# Mutations in a nanobody against an Actinomycetes CoA transferase

Target, CoA transferase from Actinomycetes: MNAVSPQSTAPLHGLTVIDLSLTTPGAYASVFLADAGADVIMIEPPTGNPMRKVTGWPALARGKKSVTLDLRRDTGLARLHDLLRDADVLITTSRPAVLERMGLTPGQLAELNPRLVSASITGWGTT

Starting nanobody, numbered sequentially along the chain: QVQLQESGGGLVQAGGSLRLSCAASGITSDLYLWAWYRQTPGKQRERIAIIISIGIINYVDSVKGRFTISRDDAKNTMYLQMNSLIPEDTAVYYCNLYTKEGSESSNFWGRGTQVTVSS

A model of the two together, with the target as the first chain:
């Protein structure tokens, strides 16, 4: 029984998520956030998200917007940083060393947007 | 079927503390989201804190630094520790649990508990 319900508002309504996941566990987590009402923006490399080849891709992409950025180039990184300035959550599956090369260390993220929360989905056999 | 039971509300003087709890039975999902909301008469309900099973915690600015959301997975219980309370924190506090089972999502609400902060 529910004494008060949200008036057509999902629990994560109003939150913006930047999804940098390139693995299935990360994509599953971000689709959960989209299902919960977050505005999820999936960042794809120019060659497309490698998970597009996985059986079940539509379920992993459900409810997400897609933006193509080349994060190997300064212009792509600058655009990503613009998106992160207005975001609430960053989902990443990359190791810290990779994030450092992209300019996304914890210090850099805190400088860019002190309210941004980042979650790393890397608990799957990290060796 | 998930059932939510809230506790910990009451009357407290300004500067005081309360701890709210929301216990759930029947959670079977690895992905779930807990939230605390509050509502004062005549105003829209406000989401004040969230905790997501993948480790995300977020607070609204008005409670940041004073309130702490946490969970005990063994007990399927979410908590809200409220410190340094002020009269503006007076509201009905609701717990919310969002879960996903396969392709089906479900959104559960507690009945609310009154918190009253006197000056």
């Amino acid at each position: 029984m529910n004494a008060v319900s949200p008036q057509s508002t999902a629990p994560l309504h109003g939150l913006t998520v930047i999804d940098l996941s390139l693995t299935t566990p990360g994509a599953y987590a971000s689709v959960f956030l989209a299902d919960a009402g977050a505005d999820v923006i999936m960042i794809e490399p120019p060659t497309g998200n490698p998970m597009r080849k996985v059986t079940g891709w539509p379920a992993l992409a459900r409810g997400k917007k897609s933006v193509t950025l080349d994060l190997r180039r300064d212009t792509g990184l600058a655009r990503l940083h613009d998106l992160l300035r207005d975001a609430d959550v960053l989902i990443t599956t990359s190791r810290p060393a990779v994030l450092e090369r992209m300019g996304l260390t914890p210090g850099q993220l805190a400088e860019l947007n002190p309210r941004l929360v980042s979650a790393s989905i890397t608990g799957w056999g990290t060796t | 079927q998930v059932q939510l039971q809230e506790s910990g509300g009451g009357l407290v003087q300004a500067g005081g503390s309360l701890r709210l709890s929301c216990a759930a039975s029947g959670i079977t999902s690895d992905l779930y989201l807990w939230a605390w909301y509050r509502q004062t008469p005549g105003k829209q309900r406000e989401r004040i804190a969230i905790i997501i099973s993948i480790g995300i915690i977020n607070y609204v600015d008005s409670v940041k630094g004073r309130f702490t959301i946490s969970r005990d997975d063994a007990k399927n219980t979410m908590y809200l520790q409220m410190n340094s309370l002020i009269p503006e924190d007076t509201a009905v506090y609701y717990c919310n649990l969002y879960t996903k089972e396969g392709s089906e999502s479900s959104n559960f609400w507690g009945r609310g508990t009154q918190v009253t902060v006197s000056s």

All structures and outcomes described here were computed from models of the interface, not measured.

## Leu31Tyr/Leu33Tyr/Ile50Phe

Leu31Tyr/Leu33Tyr/Ile50Phe was predicted to be a wash. In CDR1, Tyr31 kept the leucine's contacts with target Tyr28 and Phe32 and added Ala29, while Tyr33 stayed against target Pro11 and Leu12 but lost Phe32. In CDR2, Phe50 only grazed target Leu12, much as isoleucine had. Framework Arg47 lost its hydrogen bond to the backbone of target His13. The aromatic rings apparently traded contacts without net benefit, and the starting nanobody remained the parent sequence.

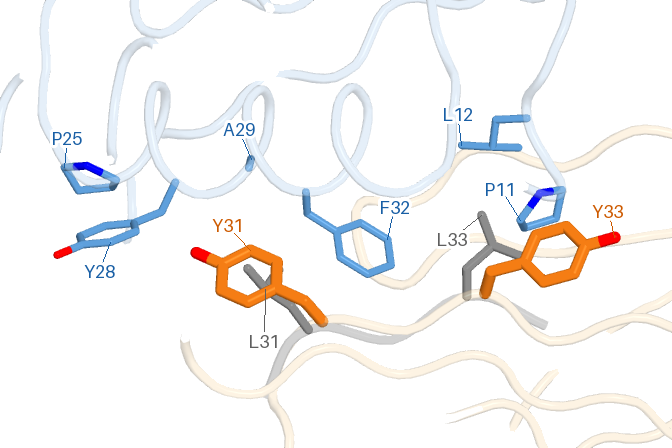
Leu31Tyr and Leu33Tyr, with old side chains in gray, new ones in orange, and target Pro11, Leu12, Tyr28, Ala29 and Phe32 in blue. These views use one predicted model apiece and draw its polar contacts as dashes; the text goes by what most predictions agree on, which may be fewer bonds.

## Gly102Met

Were Gly102Met adopted, the target was expected to be held about equally tightly. The CDR3 glycine had brushed target Tyr28, and methionine found no lasting partner for its long hydrophobic side chain. Binder Leu31 picked up target Trp124, but the mutation was not kept.

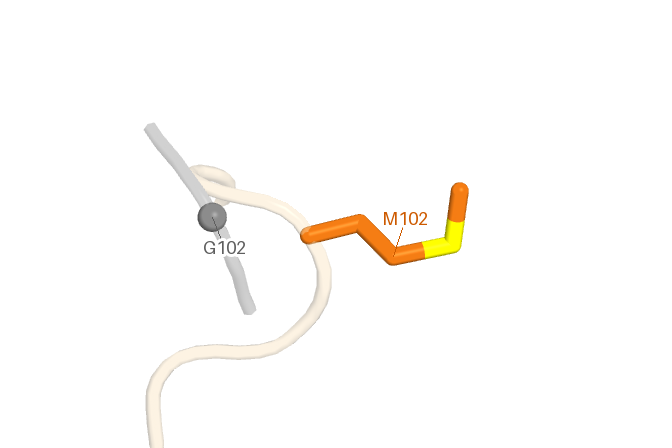
Gly102Met, with no target residue near enough to be drawn.

## Asn58Lys

The predicted effect of Asn58Lys on affinity was beneficial. Asparagine at this CDR2 position had made no consistent contact, whereas lysine lay against target Asp88 and Val117 and hydrogen-bonded to the backbone of Arg115. Its longer chain probably bridged the gap, offering both nonpolar surface and a terminal hydrogen-bond donor. This mutant became the parent sequence.

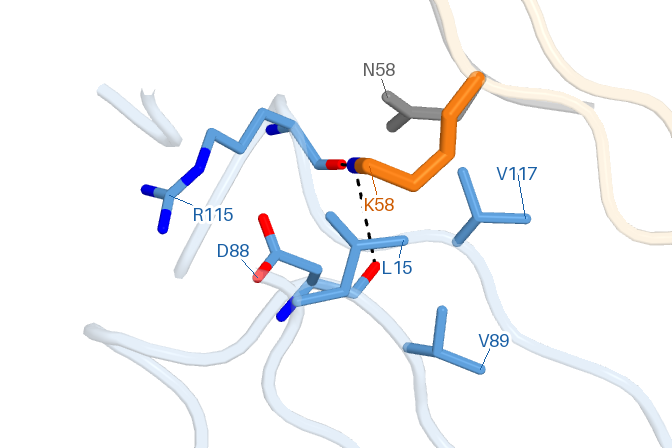
Asn58Lys beside target Leu15, Asp88, Val89, Arg115 and Val117.

## Ile54Thr/Lys58Ala/Lys100Gly

The binding prediction for Ile54Thr/Lys58Ala/Lys100Gly was a large loss. In CDR2, Thr54 retained target Ala29 but lost Ile121, and Ala58 reduced the lysine's interactions to a glancing contact with target Val117. In CDR3, Gly100 gave up a salt bridge to target Asp35 and most of the contact with Phe32, though it also removed a positive charge near Arg62.

The nanobody shifted, its Ile52 exchanging target Leu12 for Phe32 and its Trp109 reaching target Pro6. Shortening the side chains probably stripped away useful packing, but no one mutation could be blamed. All were discarded.

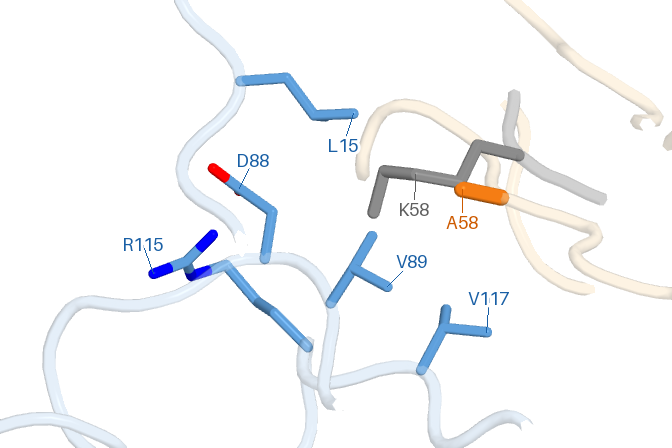
Lys58Ala with target Leu15, Asp88, Val89, Arg115 and Val117.

## Ile56Leu

The modelled outcome of Ile56Leu for engagement of the target was a loss. The CDR2 isoleucine had rested on the target's strand residues Val89, Val117 and Ala119. Leucine kept them all and added Ser118, so the contacts did not explain the decline. Isoleucine's branching close to the backbone may have suited the site better, and it was retained.

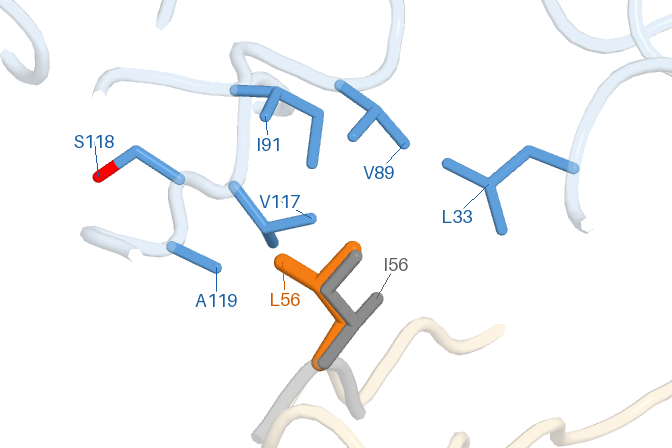
Ile56Leu among target Leu33, Val89, Ile91, Val117, Ser118 and Ala119.

## Tyr32Gln

Tyr32Gln was predicted to be neutral. Both the old and new CDR1 residues merely skimmed target Phe32. Elsewhere, binder Ile54 gained target Ala119, binder Arg47 lost its bond to the target His13 backbone, and binder Lys100 lost target Phe32 and its salt bridge to Asp35. Neither the tyrosine ring nor those polar links appeared decisive, and the parent sequence stood.

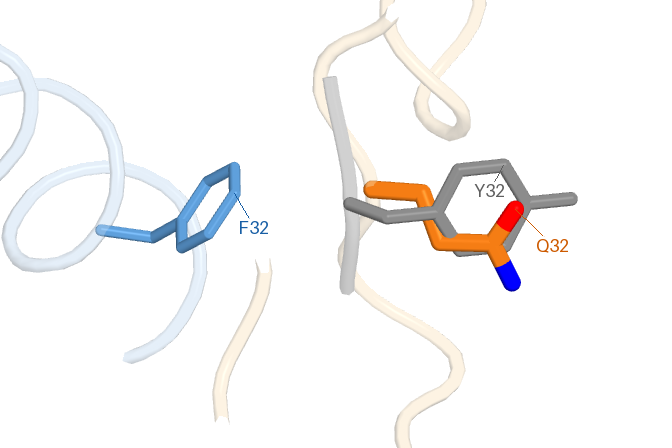
Tyr32Gln next to target Phe32.

## Asn107Val

With Asn107Val in place, the nanobody was expected to hold the target about as tightly as before. The CDR3 asparagine had lain at the fringe of target Thr9 and Pro11, and valine made no persistent contact. There was apparently little to lose here, and the mutation was set aside.

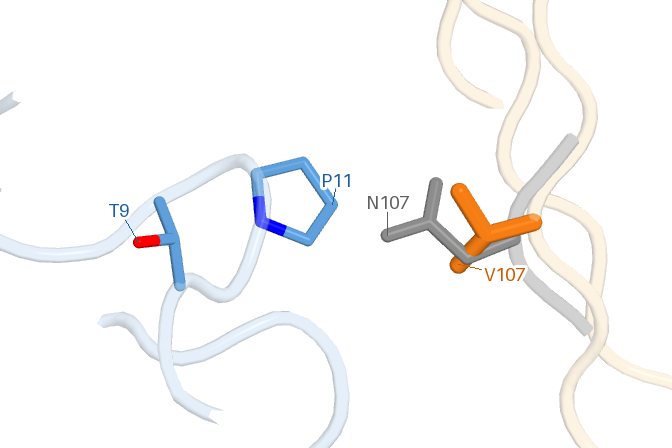
Asn107Val near target Thr9 and Pro11.

## Ile54Val

The computed effect of Ile54Val on affinity was detrimental. Isoleucine had spanned the target's helical Ala29 and strand residue Ile121. Valine, one carbon smaller, reached only Ile121, and binder Leu31 also lost target Tyr28. Threonine had earlier reached only Ala29, suggesting that this CDR2 position needed enough hydrophobic bulk to meet both sides. Ile54 stayed.

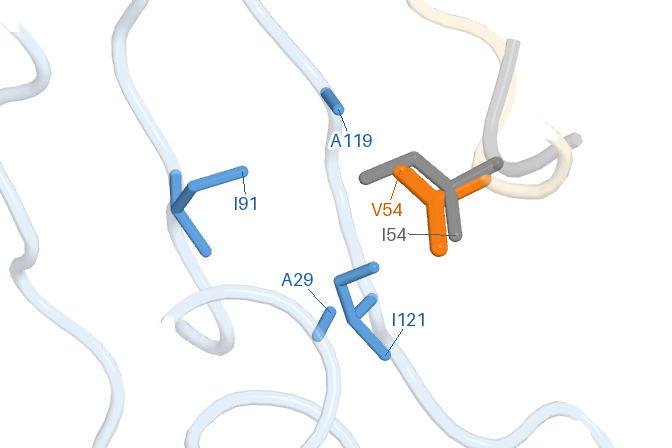
Ile54Val with target Ala29, Ile91, Ala119 and Ile121.

## Ser105Asn

For Ser105Asn, the binding prediction was a gain. The CDR3 serine had lacked a regular partner, while asparagine settled against target Phe32 and hydrogen-bonded to Asp35. Its amide probably reached a carboxylate that the shorter hydroxyl could not.

Binder Ile54 also gained target Ala119, whereas binder Leu31 lost target Tyr28 and binder Lys100 lost target Phe32 and the Asp35 salt bridge. The asparagine thus seemed to take over the lysine's partners. It joined Lys58 in the parent sequence.

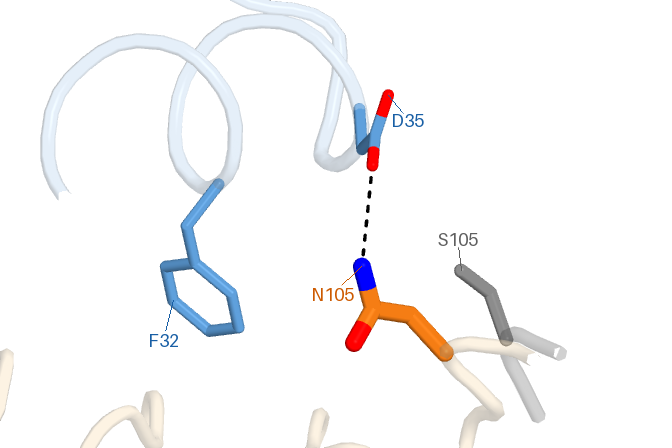
Ser105Asn beside target Phe32 and Asp35.

## Ser53Glu

The predicted outcome of Ser53Glu was weaker engagement of the target. Neither residue at this CDR2 position made sustained contact, leaving no direct explanation. Binder Asp30 gained a hydrogen bond to target Tyr28, and binder Leu31 and Lys100 also met that ring, but binder Ile54 lost target Ala119 and binder Asn105 lost target Phe32. The glutamate may have acted by disturbing the loops, and it was not carried forward.

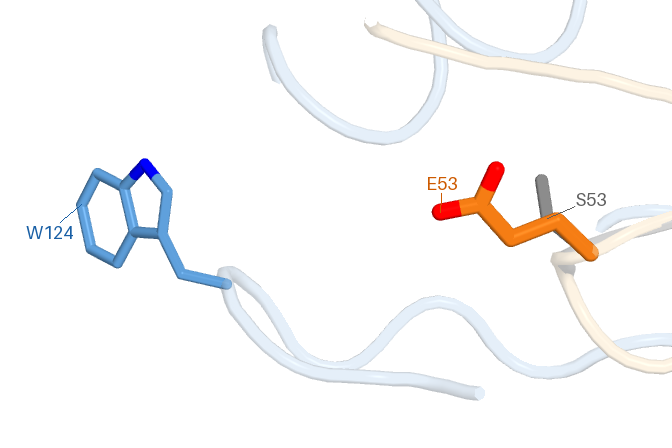
Ser53Glu with target Trp124.

## Leu31Met/Lys58Leu/Thr99Val

Leu31Met/Lys58Leu/Thr99Val was predicted to be an improvement. In CDR1, the flexible Met31 added target Tyr28 to the leucine's contacts with Ala29 and Phe32. In CDR2, Lys58 had by now been touching target Leu15, Asp88 and Val117, with a salt bridge to Asp88 and a hydrogen bond to the Arg115 backbone. Leucine replaced this arrangement with nonpolar packing against target Val89 and Val117. In CDR3, Val99 only brushed target Phe32, as threonine had.

The nanobody repositioned, bringing its Arg47, Ile50 and Lys100 against target Leu15, Leu12 and Tyr28, respectively, while its Ile54 left target Ala119. A better hydrophobic fit plausibly outweighed the lost polar bonds, although the mutations' contributions could not be separated. All three entered the parent sequence.

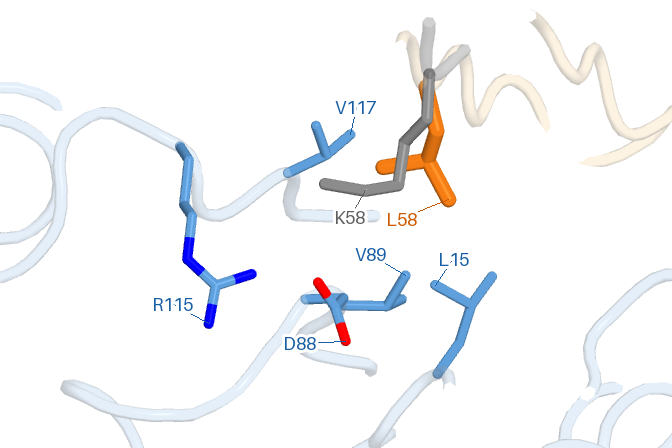
Lys58Leu alongside target Leu15, Asp88, Val89, Arg115 and Val117.

## Tyr98Phe

Were Tyr98Phe adopted, the grip on the target was expected to stay much the same. Phenylalanine preserved this CDR3 ring's contacts with target Pro11, Phe32, Asp35 and Ala36, losing only the hydrogen bond to the Asp35 backbone. The hydroxyl seemed to add little, perhaps because bonding to the target meant giving up bonds to water. The parent sequence kept tyrosine.

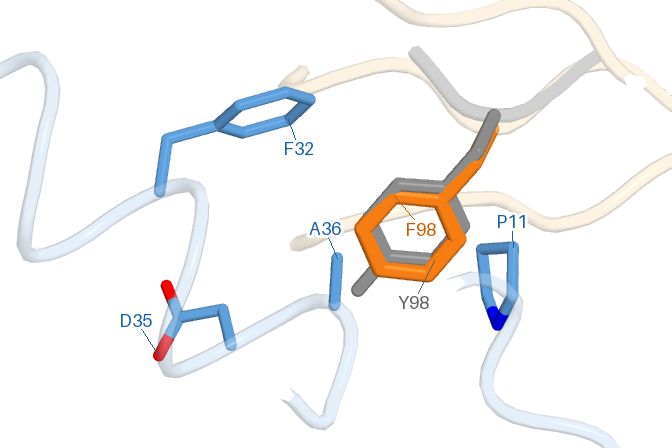
Tyr98Phe among target Pro11, Phe32, Asp35 and Ala36.

## Tyr32Leu/Leu33Tyr/Ile56Arg

The predicted effect of Tyr32Leu/Leu33Tyr/Ile56Arg on affinity was severely detrimental. The mutant could not be placed reliably on the target, so its contacts were unknown. In the parent sequence, Tyr32 had grazed target Phe32, binder Leu33 had met target Pro11, Leu12 and Phe32, and binder Ile56 had covered target Val89, Val117 and Ala119.

Forcing a charged arginine onto that last, nonpolar patch was a plausible cause, particularly as Leu33Tyr and another replacement of Tyr32 had appeared in neutral mutants. Ile56Arg was not tested alone, however. None of the mutations was kept.

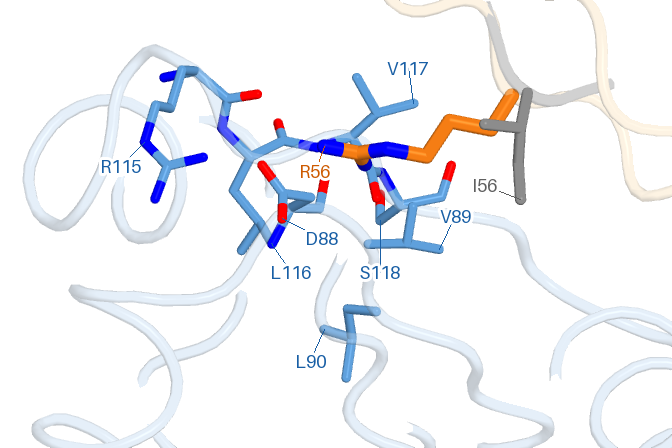
Ile56Arg, with the mutant laid onto the parent sequence's pose, near target Asp88, Val89, Arg115 and Val117.

## Met31Leu/Ile52Thr/Asn105Thr

The binding prediction for Met31Leu/Ile52Thr/Asn105Thr was a loss. Leu31 in CDR1 kept target Tyr28 and Phe32 but lost Ala29. Thr52 in CDR2 gave up the isoleucine's packing with target Leu12 and Leu33, and Thr105 in CDR3 no longer hydrogen-bonded to target Asp35.

Binder Ile54 and Ile56 moved onto target Leu33 at the expense of Ile121 and Val117, respectively, and binder Lys100 traded target Tyr28 for a salt bridge to Asp35. These adjustments apparently failed to compensate, though the cost could not be assigned to one mutation. The parent sequence was unchanged.

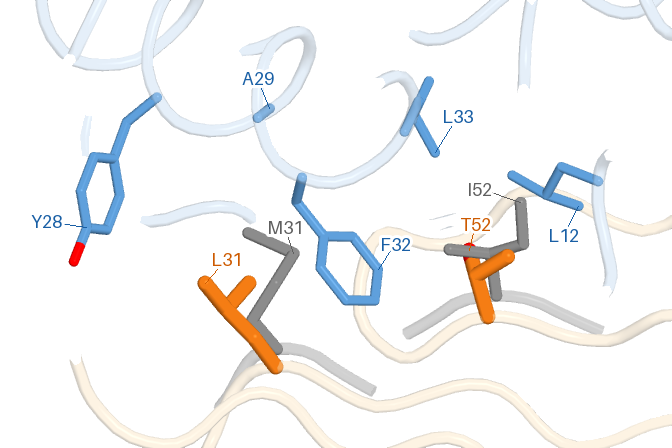
Met31Leu and Ile52Thr with target Leu12, Tyr28, Ala29, Phe32 and Leu33.

## Tyr98Ser

The modelled outcome of Tyr98Ser for engagement of the target was essentially no change. Serine surrendered the tyrosine's packing and its hydrogen bond to the target Asp35 backbone, keeping only faint contact with Pro11 and Phe32. Gains elsewhere may have offset this: binder Ile54 reached target Ala119, the backbone of binder Ser103 hydrogen-bonded to target Arg62, and binder Asn105 bonded to the backbone of target Phe32. Even a well-connected ring thus appeared replaceable, although the mutation was not adopted.

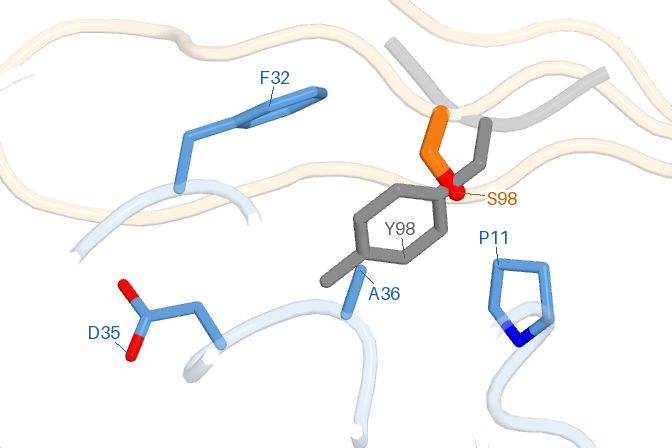
Tyr98Ser near target Pro11, Phe32, Asp35 and Ala36.

## The resulting nanobody and the target's preferences

The best design carried Leu31Met/Asn58Leu/Thr99Val/Ser105Asn. It was predicted to bind far better than the starting nanobody, and its interface was modelled with confidence.

Final sequence: QVQLQESGGGLVQAGGSLRLSCAASGITSDMYLWAWYRQTPGKQRERIAIIISIGIILYVDSVKGRFTISRDDAKNTMYLQMNSLIPEDTAVYYCNLYVKEGSENSNFWGRGTQVTVSS

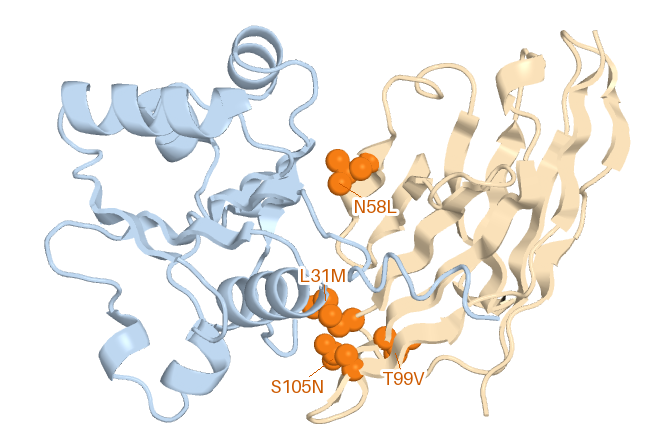
The whole final complex, with the target in pale blue, the nanobody in pale orange, and the side chains of Leu31Met/Asn58Leu/Thr99Val/Ser105Asn as orange spheres.

The predictions favored an aliphatic CDR2, with Ile50 and Ile52 against target Leu12, Ile54 spanning target Ala29 and Ile121, and Ile56 over target Val89, Val117 and Ala119. Binder position 58 did best with a side chain long enough to lie against target Val117: lysine helped alone, and leucine belonged to the best combination.

Around this core, the favored design set Met31 against target Tyr28, Ala29 and Phe32, and its own Leu33 against target Pro11, Leu12 and Phe32. Polar support came from binder Asn105 bonding to target Asp35 and binder Arg47 bonding to the target backbone at Pro11 and His13. Binder position 98 tolerated both phenylalanine and serine, and the mutations at peripheral positions 32, 102 and 107 offered no gain.

On the binder, the predictions argued against shortening Ile54, replacing Ile56 even with leucine, and placing glutamate at position 53. Less certainly, because the evidence came from combined mutations, they disfavored putting charged or small polar side chains where CDR2 isoleucines met the target's hydrophobic surface.